# Designing a nanobody against an archaeal DUF3194 protein

The surface this nanobody covers is made of a β-strand, one face of a helix and nearby loops. It belongs to a DUF3194 domain-containing protein from a Candidatus Bathyarchaeota archaeon. All structures and binding changes described here are computed predictions, not experimental observations.

Target: MTERRTSLSALTYEELERICDIAEEAARKYIVSKVPKEGISDLTISVSLESSESLNINVDVEVRLSPIYGNVNVKELVRGSVKAAFKAVEKHLSSIRRMSHEQCGVHTKN

Starting nanobody: QVQLQESGGGLVQAGGSLRLSCAASGGTIIPFDMAWFRQAPGKAREFAAGINRLGDSTDYEDSVKGRFTISRDNAKNTMYLQMNSLKPEDTAVYYCAARALVYDEERGRITLKNYWGKGTQVTVSS

Predicted structure:
Amino acid sequence: MTERRTSLSALTYEELERICDIAEEAARKYIVSKVPKEGISDLTISVSLESSESLNINVDVEVRLSPIYGNVNVKELVRGSVKAAFKAVEKHLSSIRRMSHEQCGVHTKN
Amino acid sequence: QVQLQESGGGLVQAGGSLRLSCAASGGTIIPFDMAWFRQAPGKAREFAAGINRLGDSTDYEDSVKGRFTISRDNAKNTMYLQMNSLKPEDTAVYYCAARALVYDEERGRITLKNYWGKGTQVTVSS
């Protein structure tokens, strides 16, 4: 059996960049929905891609809160933001018509 | 983990029809894009037909266009391939393929994975 890598690489660079932007924005939106901007000392959201047997999208969130929000569970806040990123990416991929034309391998038509 | 199971293959005379099914089961992952690939004896596996999650966008390899119809029933997590006007050249193992998004919450990782069925034999005799 032949494993076709082209279905994973069928996504264009522009489409991959869009997915990363959606993940970052959703994670950021989640955090600011839970803690006002004034309470966030530092926020870094890193989205990276790894291509191997599959396409992996890694979302890493680092957040530091001001002391007046010391009762907020940072680990849960981070976990929630990553989950929000996943949901946003899933929704985007489920709605995009063009994904179906590229997902299952190379289909060359002139 | 998602598993794909094909059924409906068999032996049919040229000009006949078959309907293939691919049932998706296992895990909490719902496939969004699905397709049929086929592999004739001594040839590479090739795309035959594809369908998006909503079922409103389809694509076909030129040699099957007009004869094959792909569809899906998302309530049953099942994809179908209606194959009409079959030719000996359609003889192949037909594979169901699906693309799905997998979330690893603990690692903060989202993985776009391809899943493959084991295949079902279609033999078209002259």

Residues are numbered sequentially along each chain, not by an antibody scheme. Every change is made in the binder and compared with the current lead, which at first is the starting nanobody.

## Trial 1: Gly108Glu + Leu112His

With Gly108Glu + Leu112His, predicted affinity falls far below that of the current lead. In the lead, these CDR3 residues form backbone hydrogen bonds with the target's strand, Gly108 with Val59 and Leu112 with Leu55. Leu112 also rests against target Leu11 and Leu55. The variant has no reliable pose. Polar side chains may disrupt this pairing, though the two changes cannot be separated.

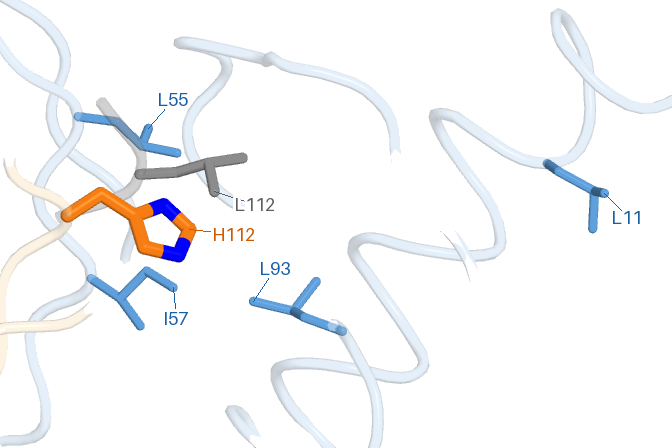
Leu112His near target Leu11, Leu55, Ile57 and Leu93, with the old side chain gray, the new one orange and target residues blue. Only one of the repeated predictions is pictured each time, with dashes for its possible hydrogen bonds; a bond that most other predictions lack is treated as absent in the text.

## Trial 2: Arg99Met + Lys113Glu

Carrying Arg99Met + Lys113Glu, the binder is expected to bind less readily. In the lead's CDR3, Arg99 grazes target Ala10 and Leu11, while Lys113 lies against target Ser54. The changes make the loop more negative, but the variant cannot be placed with confidence, so the cause stays open.

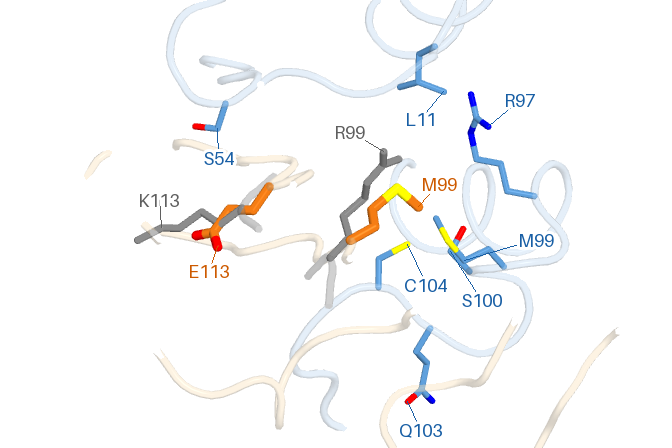
Arg99Met + Lys113Glu, with target residues including Leu11, Ser54 and Arg97.

## Trial 3: Arg99Met + Leu112Pro

Adding Arg99Met + Leu112Pro should make binding much weaker. No dependable pose emerges. Proline lacks a backbone NH and fits poorly in β-strands, so it plausibly breaks the pairing of binder position 112 with target Leu55. Arg99Met may also contribute.

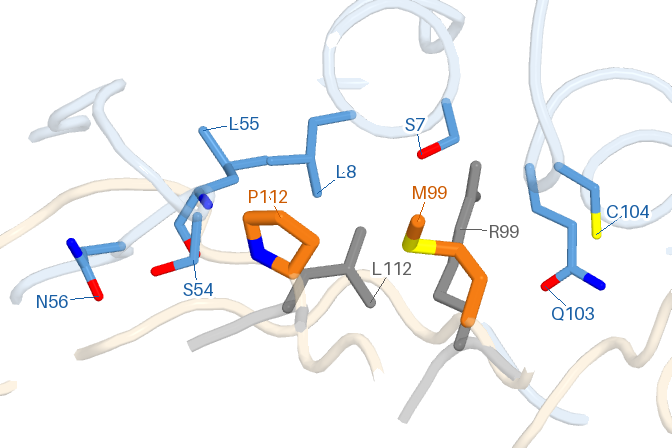
Arg99Met + Leu112Pro laid onto the earlier pose, near target Leu8, Ser54, Leu55 and Asn56.

## Trial 4: Phe32Tyr

Phe32Tyr leaves predicted affinity about level with the current lead. Phe32 in CDR1 touches target Leu93, whereas the more polar tyrosine has no lasting contact. The pose shifts, bringing binder Phe47 against target Ile96 and Arg97 and giving binder Asp59 a salt bridge to Arg97. These gains may offset the loss. The lead is unchanged.

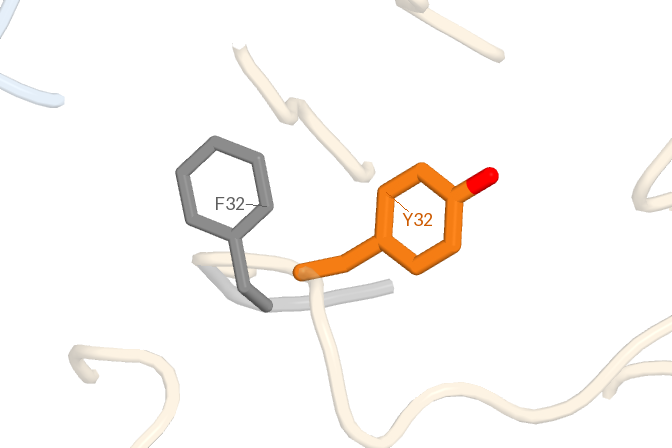
Phe32Tyr, with the old binder laid onto the new pose and no target residue close enough to draw.

## Trial 5: Phe32Leu + Asn114Asp

With Phe32Leu + Asn114Asp, the binder is predicted to bind more readily. Leu32 keeps the contact with target Leu93 and adds Ser94. In CDR3, Asp114 settles against target Leu8, which asparagine only brushed. The pose shifts, and binder Ile110 and Leu112 reach target Val89 and Leu93, respectively.

A closer fit to the helix's nonpolar face may explain the gain, though neither change can take sole credit. Both are carried forward.

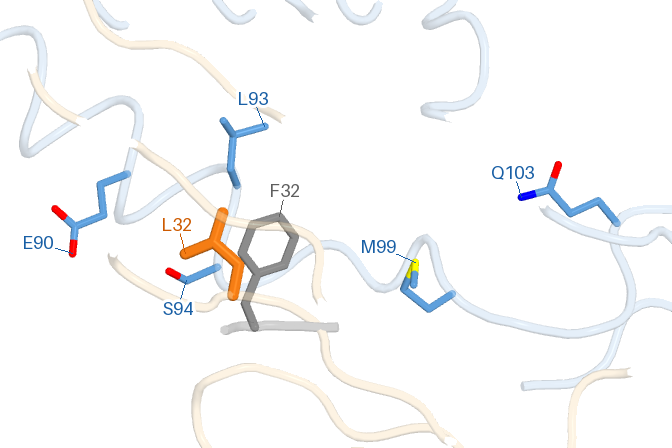
Phe32Leu beside target Glu90, Leu93 and Ser94.

## Trial 6: Ile110Trp

Introducing Ile110Trp should weaken binding sharply. In the lead, CDR3's Ile110 pairs its backbone with target Ile57, and its side chain sits among Ile57, Phe86 and Val89, linking strand and helix. Tryptophan gives no trustworthy pose, probably because its ring is too large for that space.

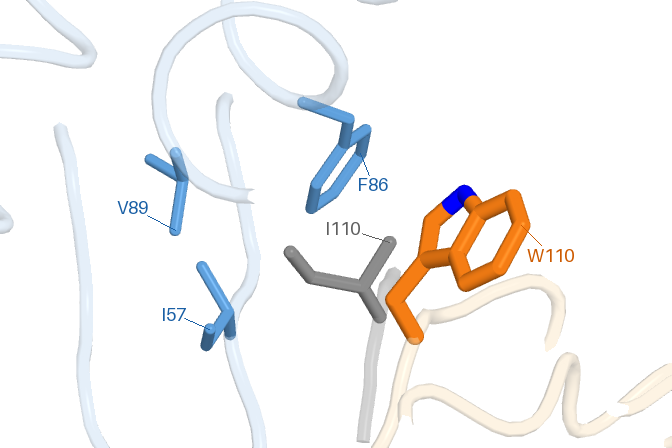
Ile110Trp among target Ile57, Phe86 and Val89.

## Trial 7: Tyr103Thr

Under Tyr103Thr, modelled affinity stays close to that of the current lead. Both residues touch target Phe86 from CDR3. Binder Glu105 gains a contact with Phe86, while binder Ile110 loses its packing against target Ile57. An aromatic ring therefore seems dispensable at 103. The change is not kept.

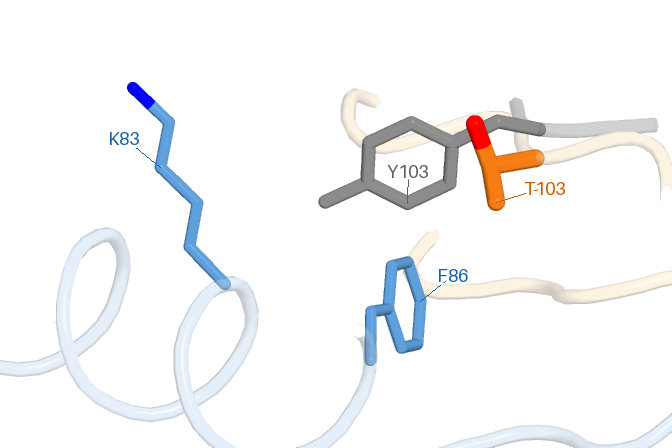
Tyr103Thr next to target Lys83 and Phe86.

## Trial 8: Leu112Trp

With Leu112Trp, the binder is expected to bind far less readily. Leu112 touches target Leu55 and Leu93, while tryptophan reaches Leu11, Ile19, Ile57 and Leu93. However, its backbone partner switches from Leu55 to Ile57, the pose shifts, and binder Ile110 loses target Val89. The bulky ring appears to gain its contacts by displacing the strand pairing.

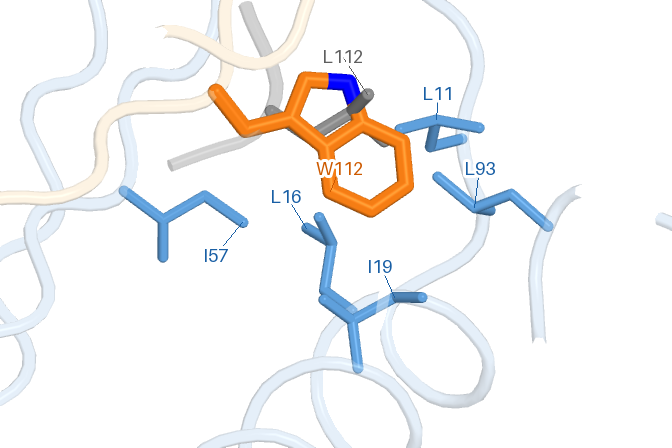
Leu112Trp near target Leu11, Ile19, Ile57 and Leu93, with the old binder laid onto the new pose.

## Trial 9: Ile110Pro

Adding Ile110Pro should make binding much weaker. The variant has no convincing pose. Proline cannot donate a backbone hydrogen bond to target Ile57 and offers less side chain to Phe86 and Val89. Together with trial 6, this suggests that position 110 needs both a strand-compatible backbone and a moderate size.

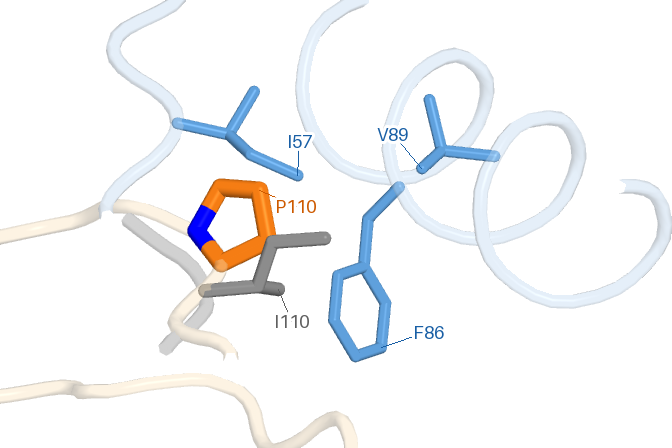
Ile110Pro with target Ile57, Phe86 and Val89.

## Trial 10: Leu32Met

Leu32Met lowers predicted affinity relative to the current lead. Leucine lies against target Leu93 and Ser94, but methionine holds no steady contact. Binder Ile30 also loses target Glu90, and binder Leu112 loses Leu93. Hydrophobicity alone seems insufficient here, and the flexible, unbranched chain may seat less well on the helix.

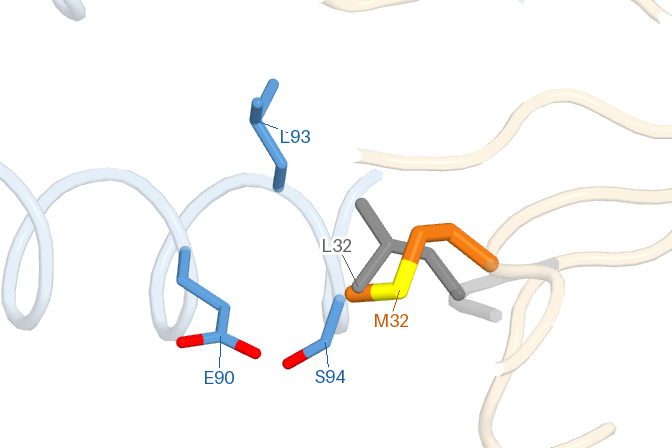
Leu32Met beside target Glu90, Leu93 and Ser94.

## Trial 11: Asp59Ile + Leu112Phe

Given Asp59Ile + Leu112Phe, the binder is predicted to bind much less readily. Asp59 in CDR2 has no stable contact in this lead, whereas isoleucine touches target Ser100 and Cys104. Phe112 keeps leucine's contacts and backbone bond to target Leu55, adds target Leu11 and Ile57, and the pose shifts. These contacts do not explain the loss. Excess bulk at 112 would fit trial 8, but is not isolated here.

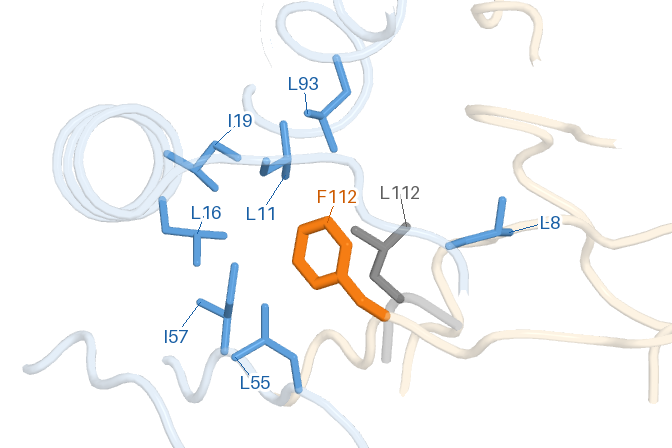
Leu112Phe among target Leu11, Leu55, Ile57 and Leu93.

## Trial 12: Arg99Ala + Arg109Val

Adding Arg99Ala + Arg109Val should make binding tighter. Arg99 touches target Leu8 in the lead, and alanine contacts both Leu8 and Ser9. In CDR3, Val109 gives up arginine's hydrogen bond to target Asn58 but lies against Asn56 and Asn58. Binder Ala35 reaches target Leu8, and binder Asn52 and Ser57 hydrogen-bond to the backbone of target Arg97 and Met99, respectively. Contacts from binder Ile110 to target Val89 and from binder Leu112 to target Leu93 are lost.

The small alanine may let the target's loops approach, and valine generally suits β-strands, but their shares are unknown. Both changes join the lead.

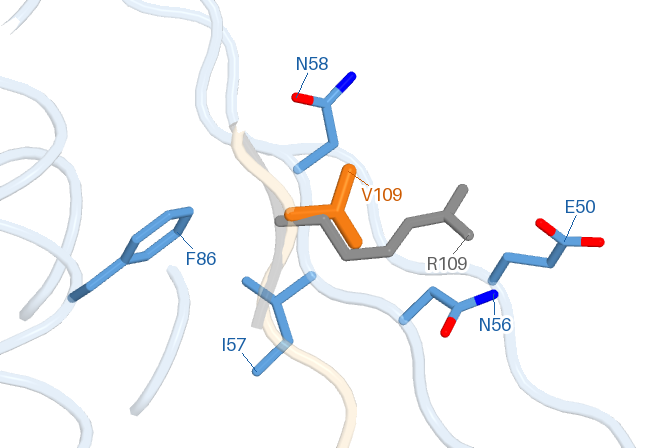
Arg109Val near target Asn56, Ile57 and Asn58.

## Trial 13: Asn52Tyr + Ala99Met

With Asn52Tyr + Ala99Met, computed affinity drops below that of the current lead. In CDR2, Tyr52 merely touches target Arg97, losing asparagine's hydrogen bond to that backbone and its contact with target Met99. The binder's new methionine keeps target Leu8 and Ser9 and adds Arg97. The pose shifts, and binder Asp59 loses target Met99, Ser100 and His101. Either larger side chain could be pushing this loop away.

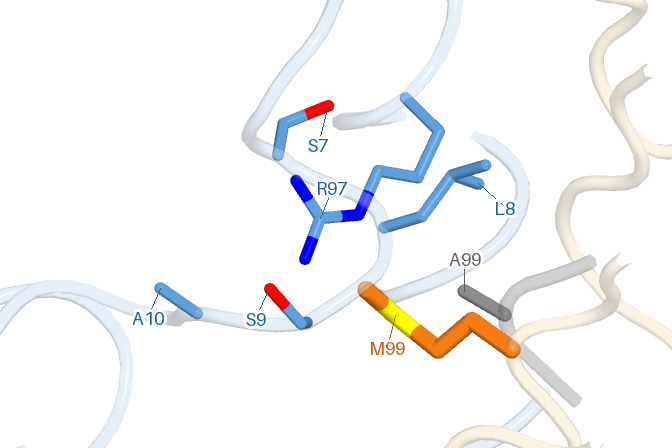
Ala99Met near target Leu8, Ser9 and Arg97.

## Trial 14: Asp59Val

Carrying Asp59Val, the binder is expected to bind about as before. Valine keeps the contacts with target Met99, Ser100 and His101 but lacks aspartate's hydrogen bond to the His101 backbone. Binder Ser57 gains a contact with target Met99, while binder Phe47 loses His101. The charge at 59 seems unnecessary in this setting, and the lead stands.

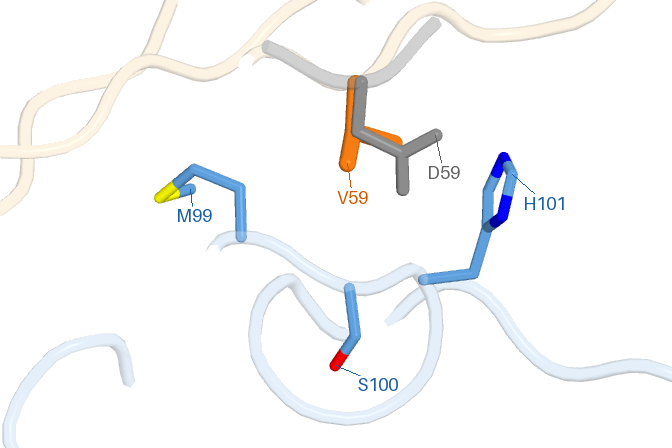
Asp59Val against target Met99, Ser100 and His101.

## Trial 15: Gly50Arg + Ala99Met

Introducing Gly50Arg + Ala99Met should weaken binding greatly. Gly50 in CDR2 only skims target Met99, whereas arginine hydrogen-bonds to target His101. At binder position 99, methionine touches target Ser7 and Leu8 instead of Leu8 and Ser9. The pose shifts: binder Phe37 meets target Thr6, but binder Asp33, Ala35 and Phe47 lose target Met99, Leu8 and His101, respectively. Crowding by one or both long side chains is a likely cause.

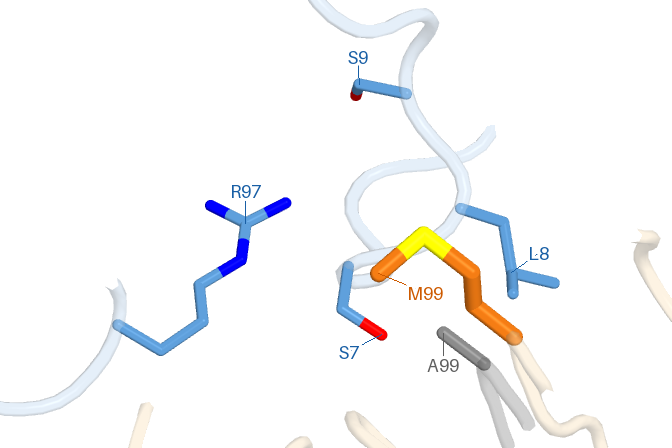
Ala99Met near target Ser7, Leu8, Ser9 and Arg97.

## Trial 16: Tyr103Leu

Tyr103Leu raises predicted affinity far above that of the current lead. Tyrosine touches target Phe86 and hydrogen-bonds to Glu90, while leucine lies against Lys83 and Phe86. Binder Thr28 and Ile30 now reach Phe86, and binder Arg53 forms a salt bridge with Glu90. Binder Asp33, Asp59 and Leu112 lose packing with target Arg97, His101 and Leu55, respectively.

Leucine may free Glu90 and make room for CDR1 while still covering the helix. The shorter, polar threonine, which made little difference in an earlier lead, may cover it less well. Tyr103Leu is carried forward.

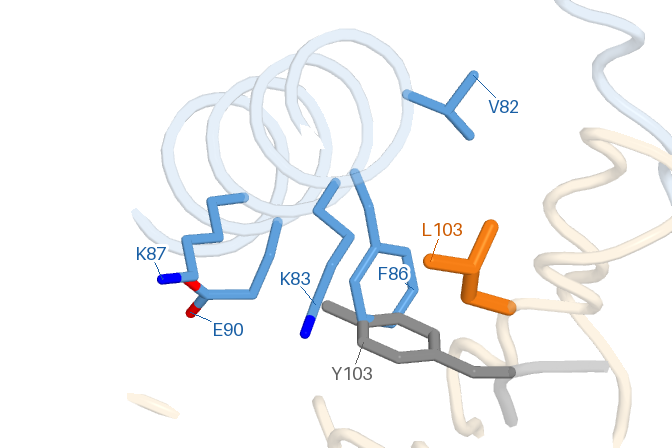
Tyr103Leu beside target Lys83, Phe86 and Glu90.

## Trial 17: Asn52Lys + Glu105Trp

With Asn52Lys + Glu105Trp, the binder is predicted to bind far less readily. Lys52 keeps neither of asparagine's links to target Arg97 and Met99. In CDR3, Trp105 touches target Arg79, Lys83 and Phe86, but cannot replace glutamate's salt bridges to Arg79 and Lys83. The pose shifts, and despite new contacts elsewhere, CDR1 leaves Phe86. Both changes make the binder more positive near basic target residues, so either could be costly.

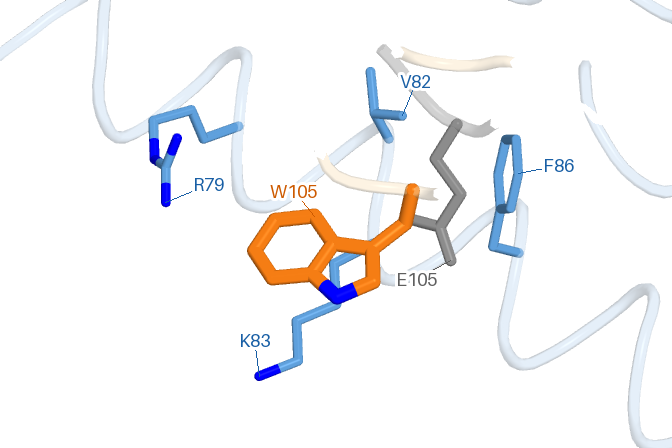
Glu105Trp near target Arg79, Lys83 and Phe86, with the old binder laid onto the new pose.

## Trial 18: Leu32Tyr + Asp114Asn

Adding Leu32Tyr + Asp114Asn should make binding much weaker. Tyr32 loses leucine's contact with target Leu93. In this lead, Asp114 hydrogen-bonds to target Ser7 and Ser9 and to the backbone of Leu8 and Ser9, whereas asparagine only grazes target Ser9 and Met99. The pose shifts, and binder Thr28 and Ile30 leave target Phe86. A carboxylate probably suits this loop's hydrogen-bond donors better than an amide does, though Tyr32 may share the blame.

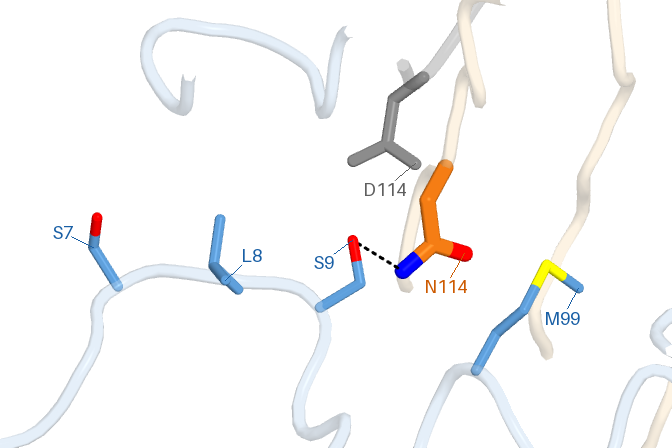
Asp114Asn near target Ser7, Leu8, Ser9 and Met99.

## The resulting design

The best design overall comes from trial 16 and carries Phe32Leu + Arg99Ala + Tyr103Leu + Arg109Val + Asn114Asp. It is predicted to bind far better than the starting nanobody, and its interface is modelled with confidence.

Final nanobody: QVQLQESGGGLVQAGGSLRLSCAASGGTIIPLDMAWFRQAPGKAREFAAGINRLGDSTDYEDSVKGRFTISRDNAKNTMYLQMNSLKPEDTAVYYCAAAALVLDEERGVITLKDYWGKGTQVTVSS

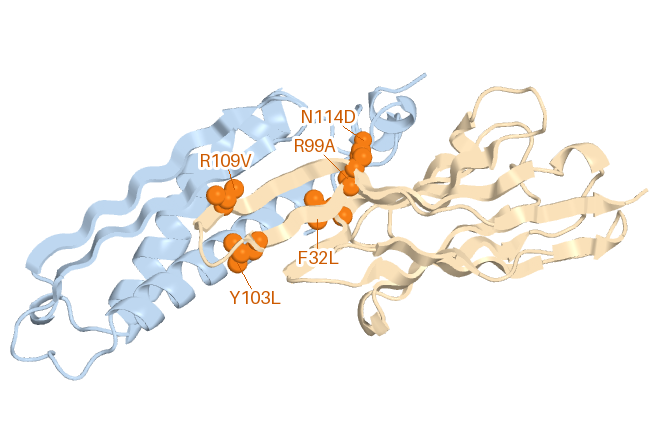
The whole final complex, with the target pale blue, the binder pale orange and side chains that differ from the start as orange spheres.

## What this target wants from a binder

Along the target's strand, the predictions favor backbone pairing from binder Gly108, Ile110 and Leu112 to target Val59, Ile57 and Leu55. Medium-sized aliphatic side chains suit 110 and 112. Every variant with proline or an aromatic ring at either position fares much worse, even when it adds contacts.

On the helix, they favor leucines at binder positions 32, 101 and 103, covering target Phe86, Val89 and Leu93, although 101 is never varied. Acidic Glu105 and basic Arg53 on the binder complement the helix's charges.

Against the target's loops, they favor a small residue at binder position 99, aspartate at 114 and asparagine at 52. That evidence comes from paired changes and is less certain. Binder position 59 tolerates valine, but long side chains at 50, 52 and 99 appear best avoided, as does methionine at 32.